# Mutating a nanobody against a DUF4160 domain-containing protein

The target is a DUF4160 domain-containing protein.

Target sequence: MPQILRIGPYTIYFWSNENNPLEPIHVHIAEGTPSENATKIWITSTGKTLLSNNSSHIPDRILRKIMRIIESNSAAIIEKWINQFGEIRYFC

Starting nanobody sequence: EVQLLESGGGEVQPGGSLRLSCAASGFTFSIYVMSWYRQAPGKQREWVSTILSNGHTKYAESVKGRFTISRDNAKNTLYLQMSSLRAEDTAVYYCAKLKFFPPNDYGEDTVDYWGQGTLVTVKP

Predicted complex (target, then binder):
């Protein structure tokens, strides 16, 4: 599991085994230990973000800030995704 | 406390138009996916339209080309512009904040919070 970013107590990551079938590019946000029910964010083809769910119950104001930081780092995240899976597609 | 307050319902002739509004509070509106649902008398509540936080839109087949969903993130307001209204559009219309996106279907179990509803009546 590559950890992509840390923002205070929050870890932004994706699972390295998401390739049957490969989902559109996304990241999870967890406080502490990664879990299958962590908050999920889609990364768009324009390097923006869409909230899939907030299952980690991150306060909205903090979540909005994290999403902006993810957008600022989207090129690096996309590069790590392609290095891991060899392909990419976008939810939108 | 999440609140969704619909307005703009009323009576209209067939072929007429209405614009529904939904004032949202208690959450950061701009990052969430929002939807309209409707419930005709004696029927189950059905999905009408969804708008993503980036403005991308989706519509039920029955309303495509006639209804336009939009949002104003600065005013925390969701809209539904309805045109070419038909008798079968008569329903209570509900503003909805979704739990997650995309849902498997747009059933009621995908909705986190509902508004109180606003009645639209298209006269026969």
């Amino acid at each position: 599991m590559p950890q992509i970013l840390r923002i205070g107590p929050y870890t932004i990551y994706f699972w390295s085994n998401e390739n049957n079938p490969l989902e559109p590019i996304h990241v999870h946000i967890a406080e502490g230990t990664p879990s299958e029910n962590a908050t999920k964010i889609w990364i768009t083809s324009t390097g923006k973000t869409l909230l899939s769910n907030n299952s980690s119950h991150i306060p909205d104001r903090i979540l909005r800030k994290i999403m902006r930081i993810i957008e600022s780092n989207s090129a690096a995240i996309i590069e790590k995704w392609i290095n891991q899976f060899g392909e990419i597609r976008y939810f939108c | 406390e999440v609140q969704l307050l619909e307005s703009g319902g009323g009576e209209v002739q067939p072929g007429g138009s209405l614009r529904l509004s939904c004032a949202a509070s208690g959450f950061t509106f701009s990052i969430y996916v929002m939807s309209w649902y409707r419930q005709a008398p004696g029927k189950q509540r059905e999905w009408v339209s969804t708008i993503l936080s980036n403005g991308h839109t989706k519509y039920a087949e029955s309303v495509k080309g006639r209804f336009t969903i939009s949002r104003d993130n600065a005013k925390n307001t969701l809209y539904l512009q309805m045109s070419s209204l038909r008798a079968e559009d008569t329903a209570v219309y509900y503003c909805a904040k979704l739990k997650f996106f995309p849902p498997n279907d747009y059933g009621e179990d995908t909705v986190d919070y509902w508004g109180q509803g606003t009645l639209v009546t298209v006269k026969p």

All structures and binding outcomes here come from a structure prediction model, and none is an experimental measurement.

## Candidate 1: p.Pro102Phe

The mutation p.Pro102Phe, in the binder's CDR3 loop (numbered sequentially along the chain), is predicted to diminish binding sharply. Pro102 rests against target Trp42 and Phe91, but with phenylalanine there the model cannot place the binder reliably. Although aromatic rings often pair well, this one may fit poorly where the compact proline sits. The starting design remains the template, the best design so far and the basis for the next mutation.

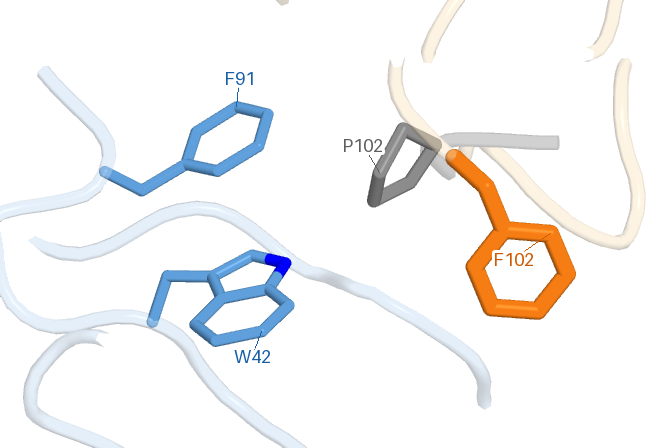
Close-up of p.Pro102Phe laid onto the template's pose, with the old side chain gray, the new one orange, and target Trp42 and Phe91 blue. These views use one predicted model apiece and draw its polar contacts as dashes; the description keeps to bonds found in a majority of the models.

## Candidate 2: p.Pro102Glu

With p.Pro102Glu at the same position, the nanobody is predicted to bind more tightly. Glutamate keeps the contact with target Trp42 and adds a salt bridge to Lys40 and a hydrogen bond to Ser52. It gives up target Phe91, but binder Pro103 now lies against both aromatic rings, and binder Thr28 gains a hydrogen bond to target Asp60. These gains presumably outweigh repulsion from the target's nearby Glu23. This candidate becomes the template.

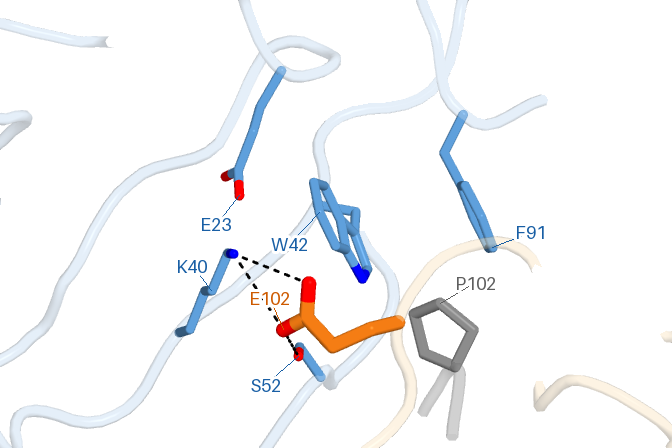
The p.Pro102Glu site with target Glu23, Lys40, Trp42, Ser52 and Phe91.

## Candidate 3: p.Ile31Thr

In CDR1, p.Ile31Thr is expected to reduce affinity greatly. Binder Ile31 nestles against target Leu51, Leu63 and Arg64, whereas the threonine variant has no dependable binding geometry. A shorter, more polar side chain probably covers this largely nonpolar patch less well.

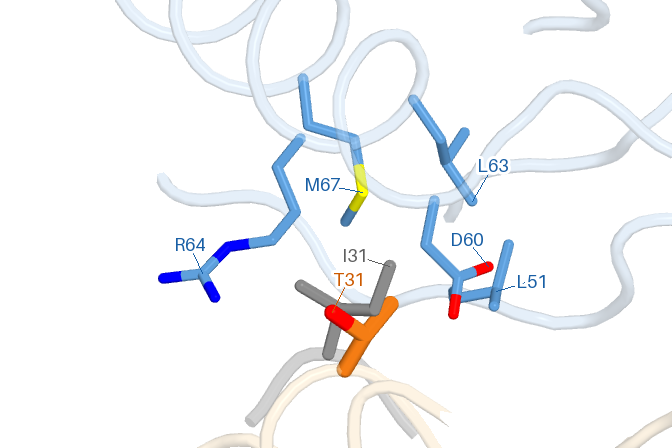
The p.Ile31Thr site with target Leu51, Leu63 and Arg64.

## Candidate 4: p.Pro103Leu

The CDR3 mutation p.Pro103Leu makes the nanobody far less likely to bind, by the model. Pro103 sits against target Trp42 and Phe91, and no convincing complex emerges once it is replaced. Leucine is also hydrophobic, so proline's ring shape or its restraint on the backbone may be what matters.

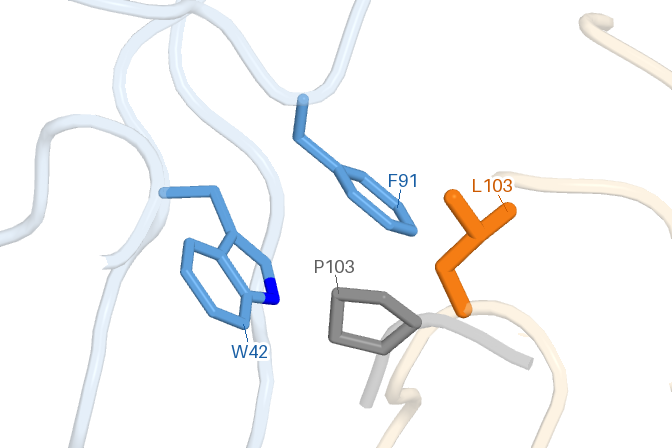
Overlay of p.Pro103Leu on the template's pose, beside target Trp42 and Phe91.

## Candidate 5: p.Ser53Asn

Much weaker binding is predicted for p.Ser53Asn, in CDR2. Binder Ser53 only grazes target Thr49 and Leu50, yet asparagine leaves the binder's placement uncertain. Such light contacts do not explain so large an effect.

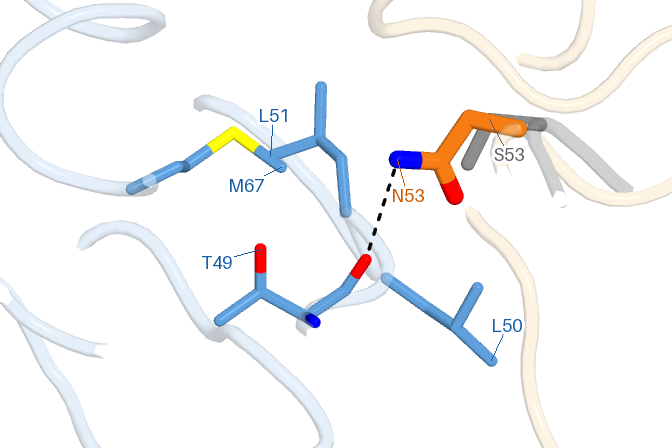
The p.Ser53Asn site with target Thr49 and Leu50.

## Candidate 6: p.Glu102Tyr

The CDR3 mutation p.Glu102Tyr is expected to reduce affinity. Tyrosine still leans on target Trp42, but the salt bridge to Lys40 and the hydrogen bond to Ser52 disappear. Neither removing the charge near target Glu23 nor a new contact between binder His56 and target Cys92 appears to compensate. The template keeps Glu102.

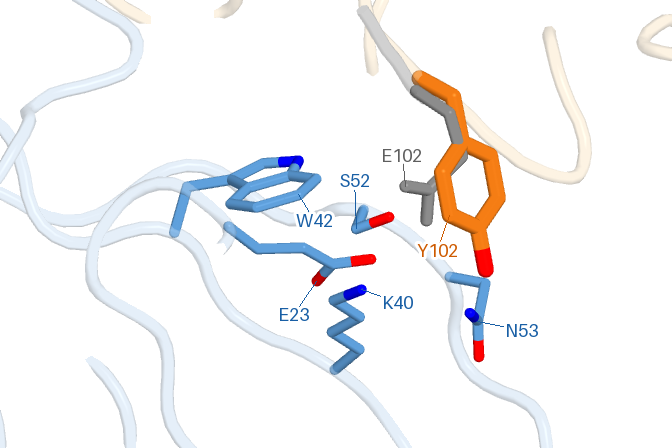
The p.Glu102Tyr site with target Glu23, Lys40, Trp42 and Ser52.

## Candidate 7: p.Phe101Tyr

Adding a hydroxyl in CDR3 through p.Phe101Tyr is predicted to diminish binding severely. Binder Phe101 touches target Phe91, while its backbone hydrogen-bonds to target Trp42 and Ser52. The model finds no trustworthy arrangement for the variant, perhaps because the longer side chain cannot fit without disturbing those bonds.

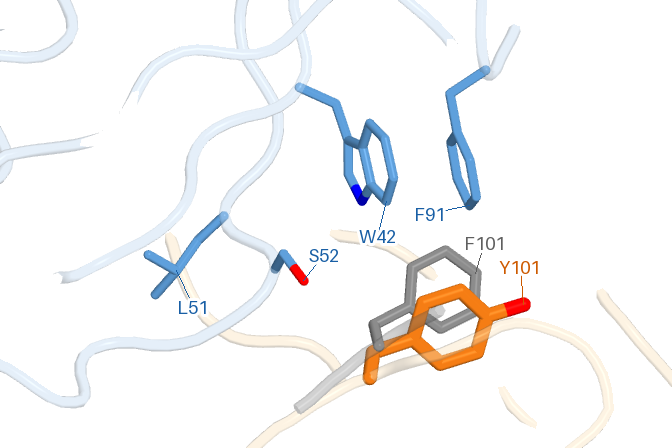
The p.Phe101Tyr site with target Trp42, Leu51, Ser52 and Phe91.

## Candidate 8: p.Ser30Tyr

A nanobody carrying p.Ser30Tyr in CDR1 is predicted to bind far more weakly. Ser30 makes only glancing contact with target Arg64, and the variant cannot be positioned with confidence. The bulky ring might crowd the edge of the interface, but the contacts offer no clear cause.

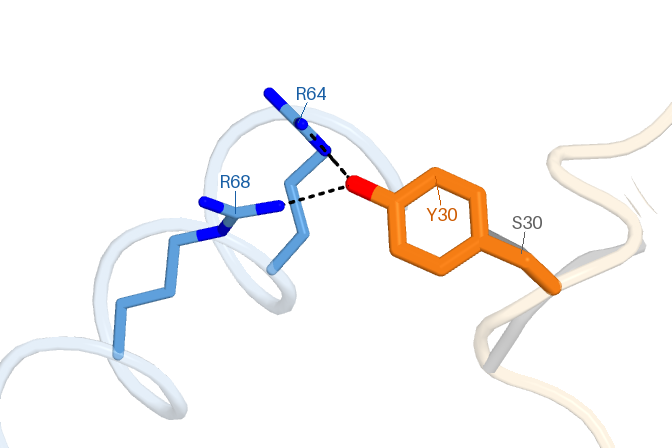
The p.Ser30Tyr site with target Arg64 and Arg68.

## Candidate 9: p.Ser53Trp

By the model, p.Ser53Trp in CDR2 makes binding much less likely. Serine brushes target Thr49 and Leu50, while tryptophan yields no reliable complex. Since asparagine fares similarly, this position may have room only for a small residue, or may depend on serine for the loop's shape.

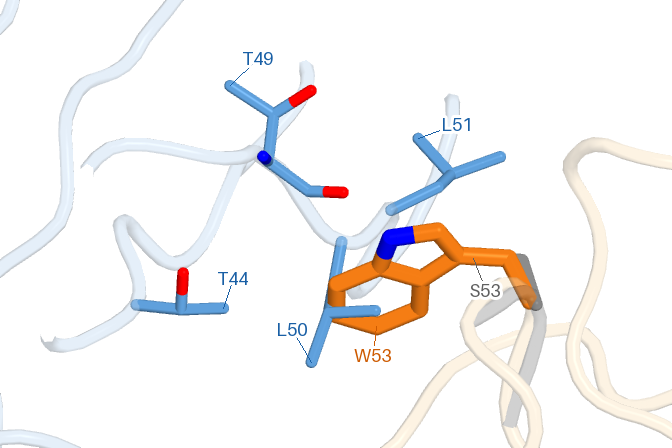
Overlay of p.Ser53Trp on the template's pose, beside target Thr44, Thr49, Leu50 and Leu51.

## Candidate 10: p.Pro103Tyr

A large drop in affinity is expected from p.Pro103Tyr, in CDR3. Tyrosine could in principle stack on proline's partners, target Trp42 and Phe91, but the model settles on no clear binding mode. Together with the leucine result, this suggests that a larger side chain cannot stand in for proline's compact, rigid ring.

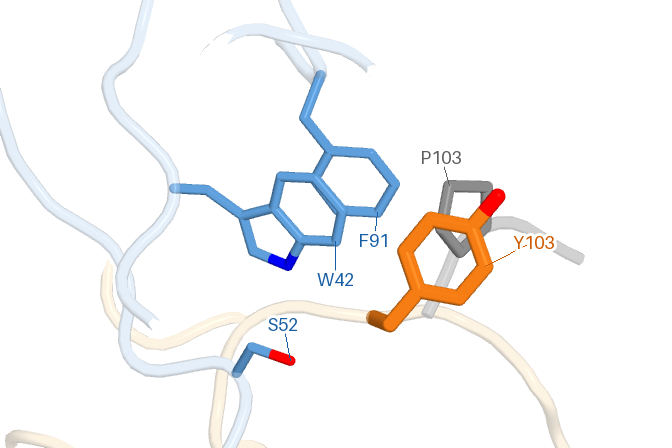
Overlay of p.Pro103Tyr on the template's pose, beside target Trp42, Ser52 and Phe91.

## Candidate 11: p.Thr28Lys

The CDR1 mutation p.Thr28Lys is predicted to weaken binding greatly. Thr28 hydrogen-bonds to target Asp60 through both backbone and side chain, and lies against Asp60 and Arg64. Lysine might seem a natural partner for the aspartate, yet the resulting complex is doubtful. Repulsion from target Arg61 and Arg64, on the same helix, is a plausible cause.

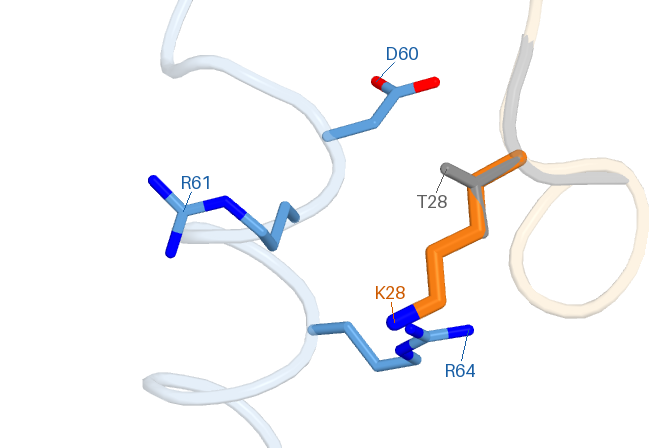
Overlay of p.Thr28Lys on the template's pose, beside target Asp60, Arg61 and Arg64.

## Candidate 12: p.Tyr32Asn

With p.Tyr32Asn in CDR1, the model rates the nanobody far less likely to bind. Tyr32 presses against target Leu51 and Asp60 and hydrogen-bonds to the latter. Asparagine gives no credible docking, probably because it is too short to supply either the same bond or the ring's surface.

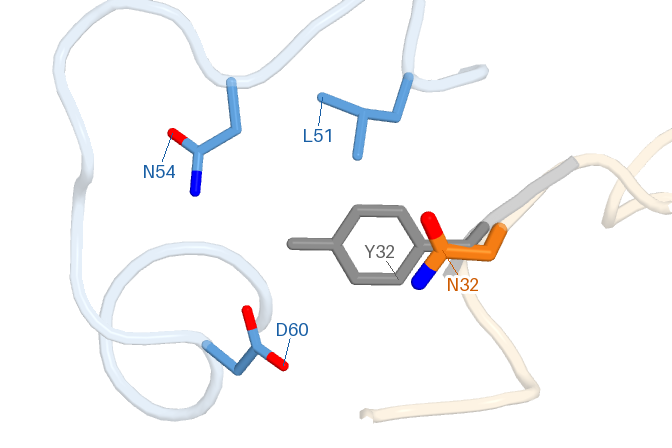
The p.Tyr32Asn site with target Leu51, Asn54 and Asp60.

## Candidate 13: p.Tyr32His

At the same position, p.Tyr32His is expected to reduce affinity steeply. Histidine offers both a ring and hydrogen bonding, but the binder's position is again unresolved. Spanning target Leu51 and Asp60 seems to require tyrosine's greater reach.

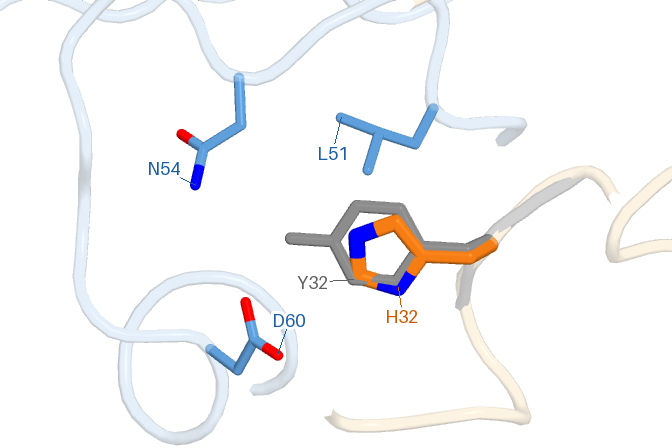
Overlay of p.Tyr32His on the template's pose, beside target Leu51, Asn54 and Asp60.

## Candidate 14: p.Phe101Asn

In CDR3, p.Phe101Asn is predicted to boost binding. Like phenylalanine, asparagine touches target Phe91 and uses its backbone to bond with Trp42 and the main chain of Ser52. It loses a second bond to Ser52 but now rests against that residue, and its amide adds a hydrogen bond to the backbone of target Leu51. Elsewhere, binder Phe100 meets target Asn53, while binder Thr28 loses its side-chain bond to target Asp60.

A small amide that can pair with the target strand's backbone appears to suit this spot better than either aromatic ring. The template now carries Asn101 and Glu102.

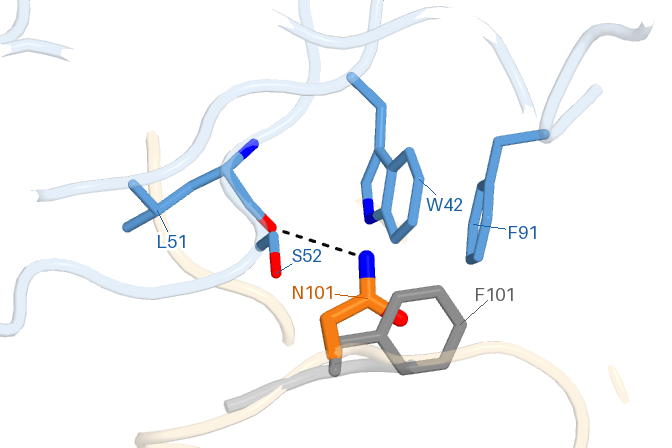
The p.Phe101Asn site with target Trp42, Leu51, Ser52 and Phe91.

## Candidate 15: p.Glu102Asp

The conservative CDR3 mutation p.Glu102Asp gives a nanobody predicted to bind much more weakly. Aspartate retains the hydrogen bond to target Ser52 but loses the Lys40 salt bridge and the Trp42 contact. Binder Asn101 also loses its bond to target Leu51 and its packing against Ser52, although binder Thr28 regains its bond to target Asp60. Charge alone is apparently insufficient, and glutamate's extra methylene probably provides the necessary reach.

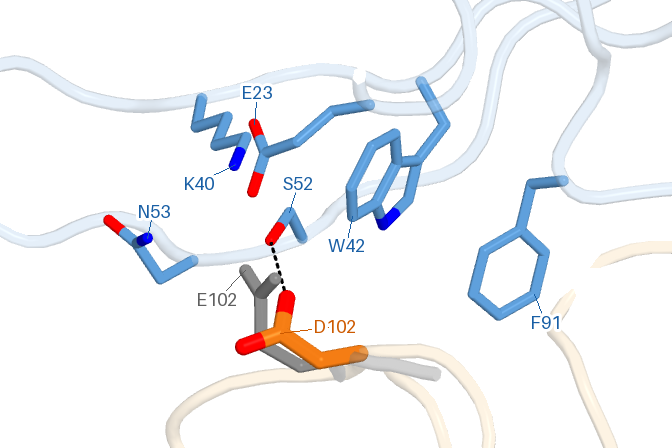
The p.Glu102Asp site with target Glu23, Lys40, Trp42 and Ser52.

## Candidate 16: p.Thr28Arg

Binding is far less likely, by the model, after p.Thr28Arg in CDR1. Threonine lies against target Asp60 and Arg64, with a backbone bond to the former, whereas arginine produces no well-defined complex. As with lysine, positive charge may be unwelcome beside the target's arginines.

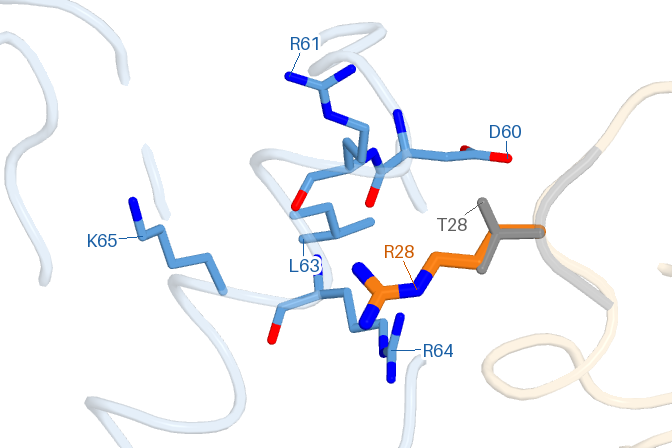
Overlay of p.Thr28Arg on the template's pose, beside target Asp60, Arg61 and Arg64.

## Candidate 17: p.Ile31Thr

Made on the template containing Asn101, p.Ile31Thr is again predicted to diminish binding greatly. Here Ile31 contacts target Leu63 and Arg64, and threonine leaves the docking in doubt. The change in CDR3 does not seem to relieve the need for a nonpolar side chain at this CDR1 position.

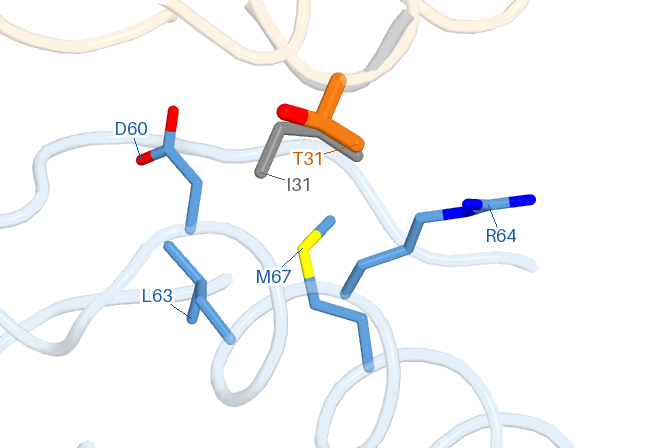
Overlay of p.Ile31Thr on the template's pose, beside target Leu63 and Arg64.

## Candidate 18: p.Ile31Asn

At the same site, p.Ile31Asn is expected to reduce affinity drastically. Isoleucine's fit against target Leu63 and Arg64 gives way to an uncertain complex. Asparagine is closer to isoleucine in length than threonine is, which points to lost hydrophobicity as their shared problem.

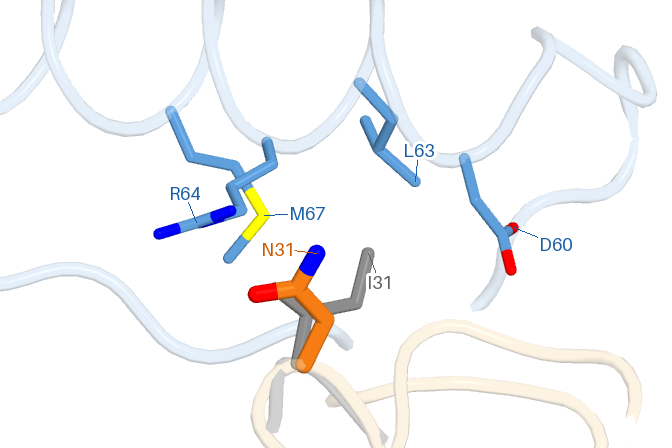
Overlay of p.Ile31Asn on the template's pose, beside target Leu63 and Arg64.

## Candidate 19: p.Thr28Leu

The CDR1 mutation p.Thr28Leu is expected to enhance affinity. Leucine preserves threonine's backbone hydrogen bond to target Asp60 and its contacts with Asp60 and Arg64, so the contacts alone do not explain the gain. It may cover the aliphatic part of Arg64 more fully, without the charge of lysine or arginine. Leu28 joins the template.

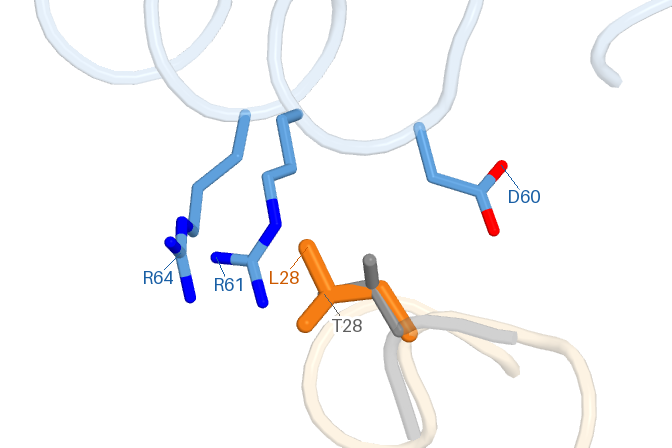
The p.Thr28Leu site with target Asp60, Arg61 and Arg64.

## The design with p.Thr28Leu, p.Phe101Asn and p.Pro102Glu

The best design combines these three mutations. It is predicted to bind far more tightly than the starting nanobody, and its interface is modelled with confidence.

Final sequence: EVQLLESGGGEVQPGGSLRLSCAASGFLFSIYVMSWYRQAPGKQREWVSTILSNGHTKYAESVKGRFTISRDNAKNTLYLQMSSLRAEDTAVYYCAKLKFNEPNDYGEDTVDYWGQGTLVTVKP

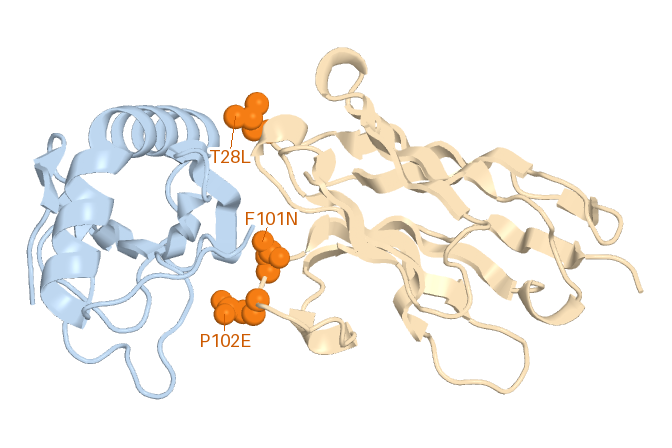
The whole final complex, with the target pale blue, the binder pale orange and the side chains that differ from the start as orange spheres.

## What this target wants from a binder

The predictions favor a binder that engages two neighboring surfaces. Against the target's strands, CDR3 does best with a small amide at 101 to bond with the backbone of target Leu51, glutamate at 102 to reach target Lys40 and Ser52, and proline at 103 against target Trp42 and Phe91. Around the target's helix, CDR1 does best with uncharged leucine at 28, hydrophobic isoleucine at 31, and tyrosine at 32 to bond with target Asp60. Binder Leu52 and Asn54 also contact target Leu50, though their preferences are untested.

The predictions argue against positive charge at binder position 28, polar residues at 31, shorter side chains at 32, and enlarging the serines at 30 and 53. In CDR3, they disfavor aromatic rings at 101 and 102, the shorter acid at 102, and bulkier replacements for Pro103.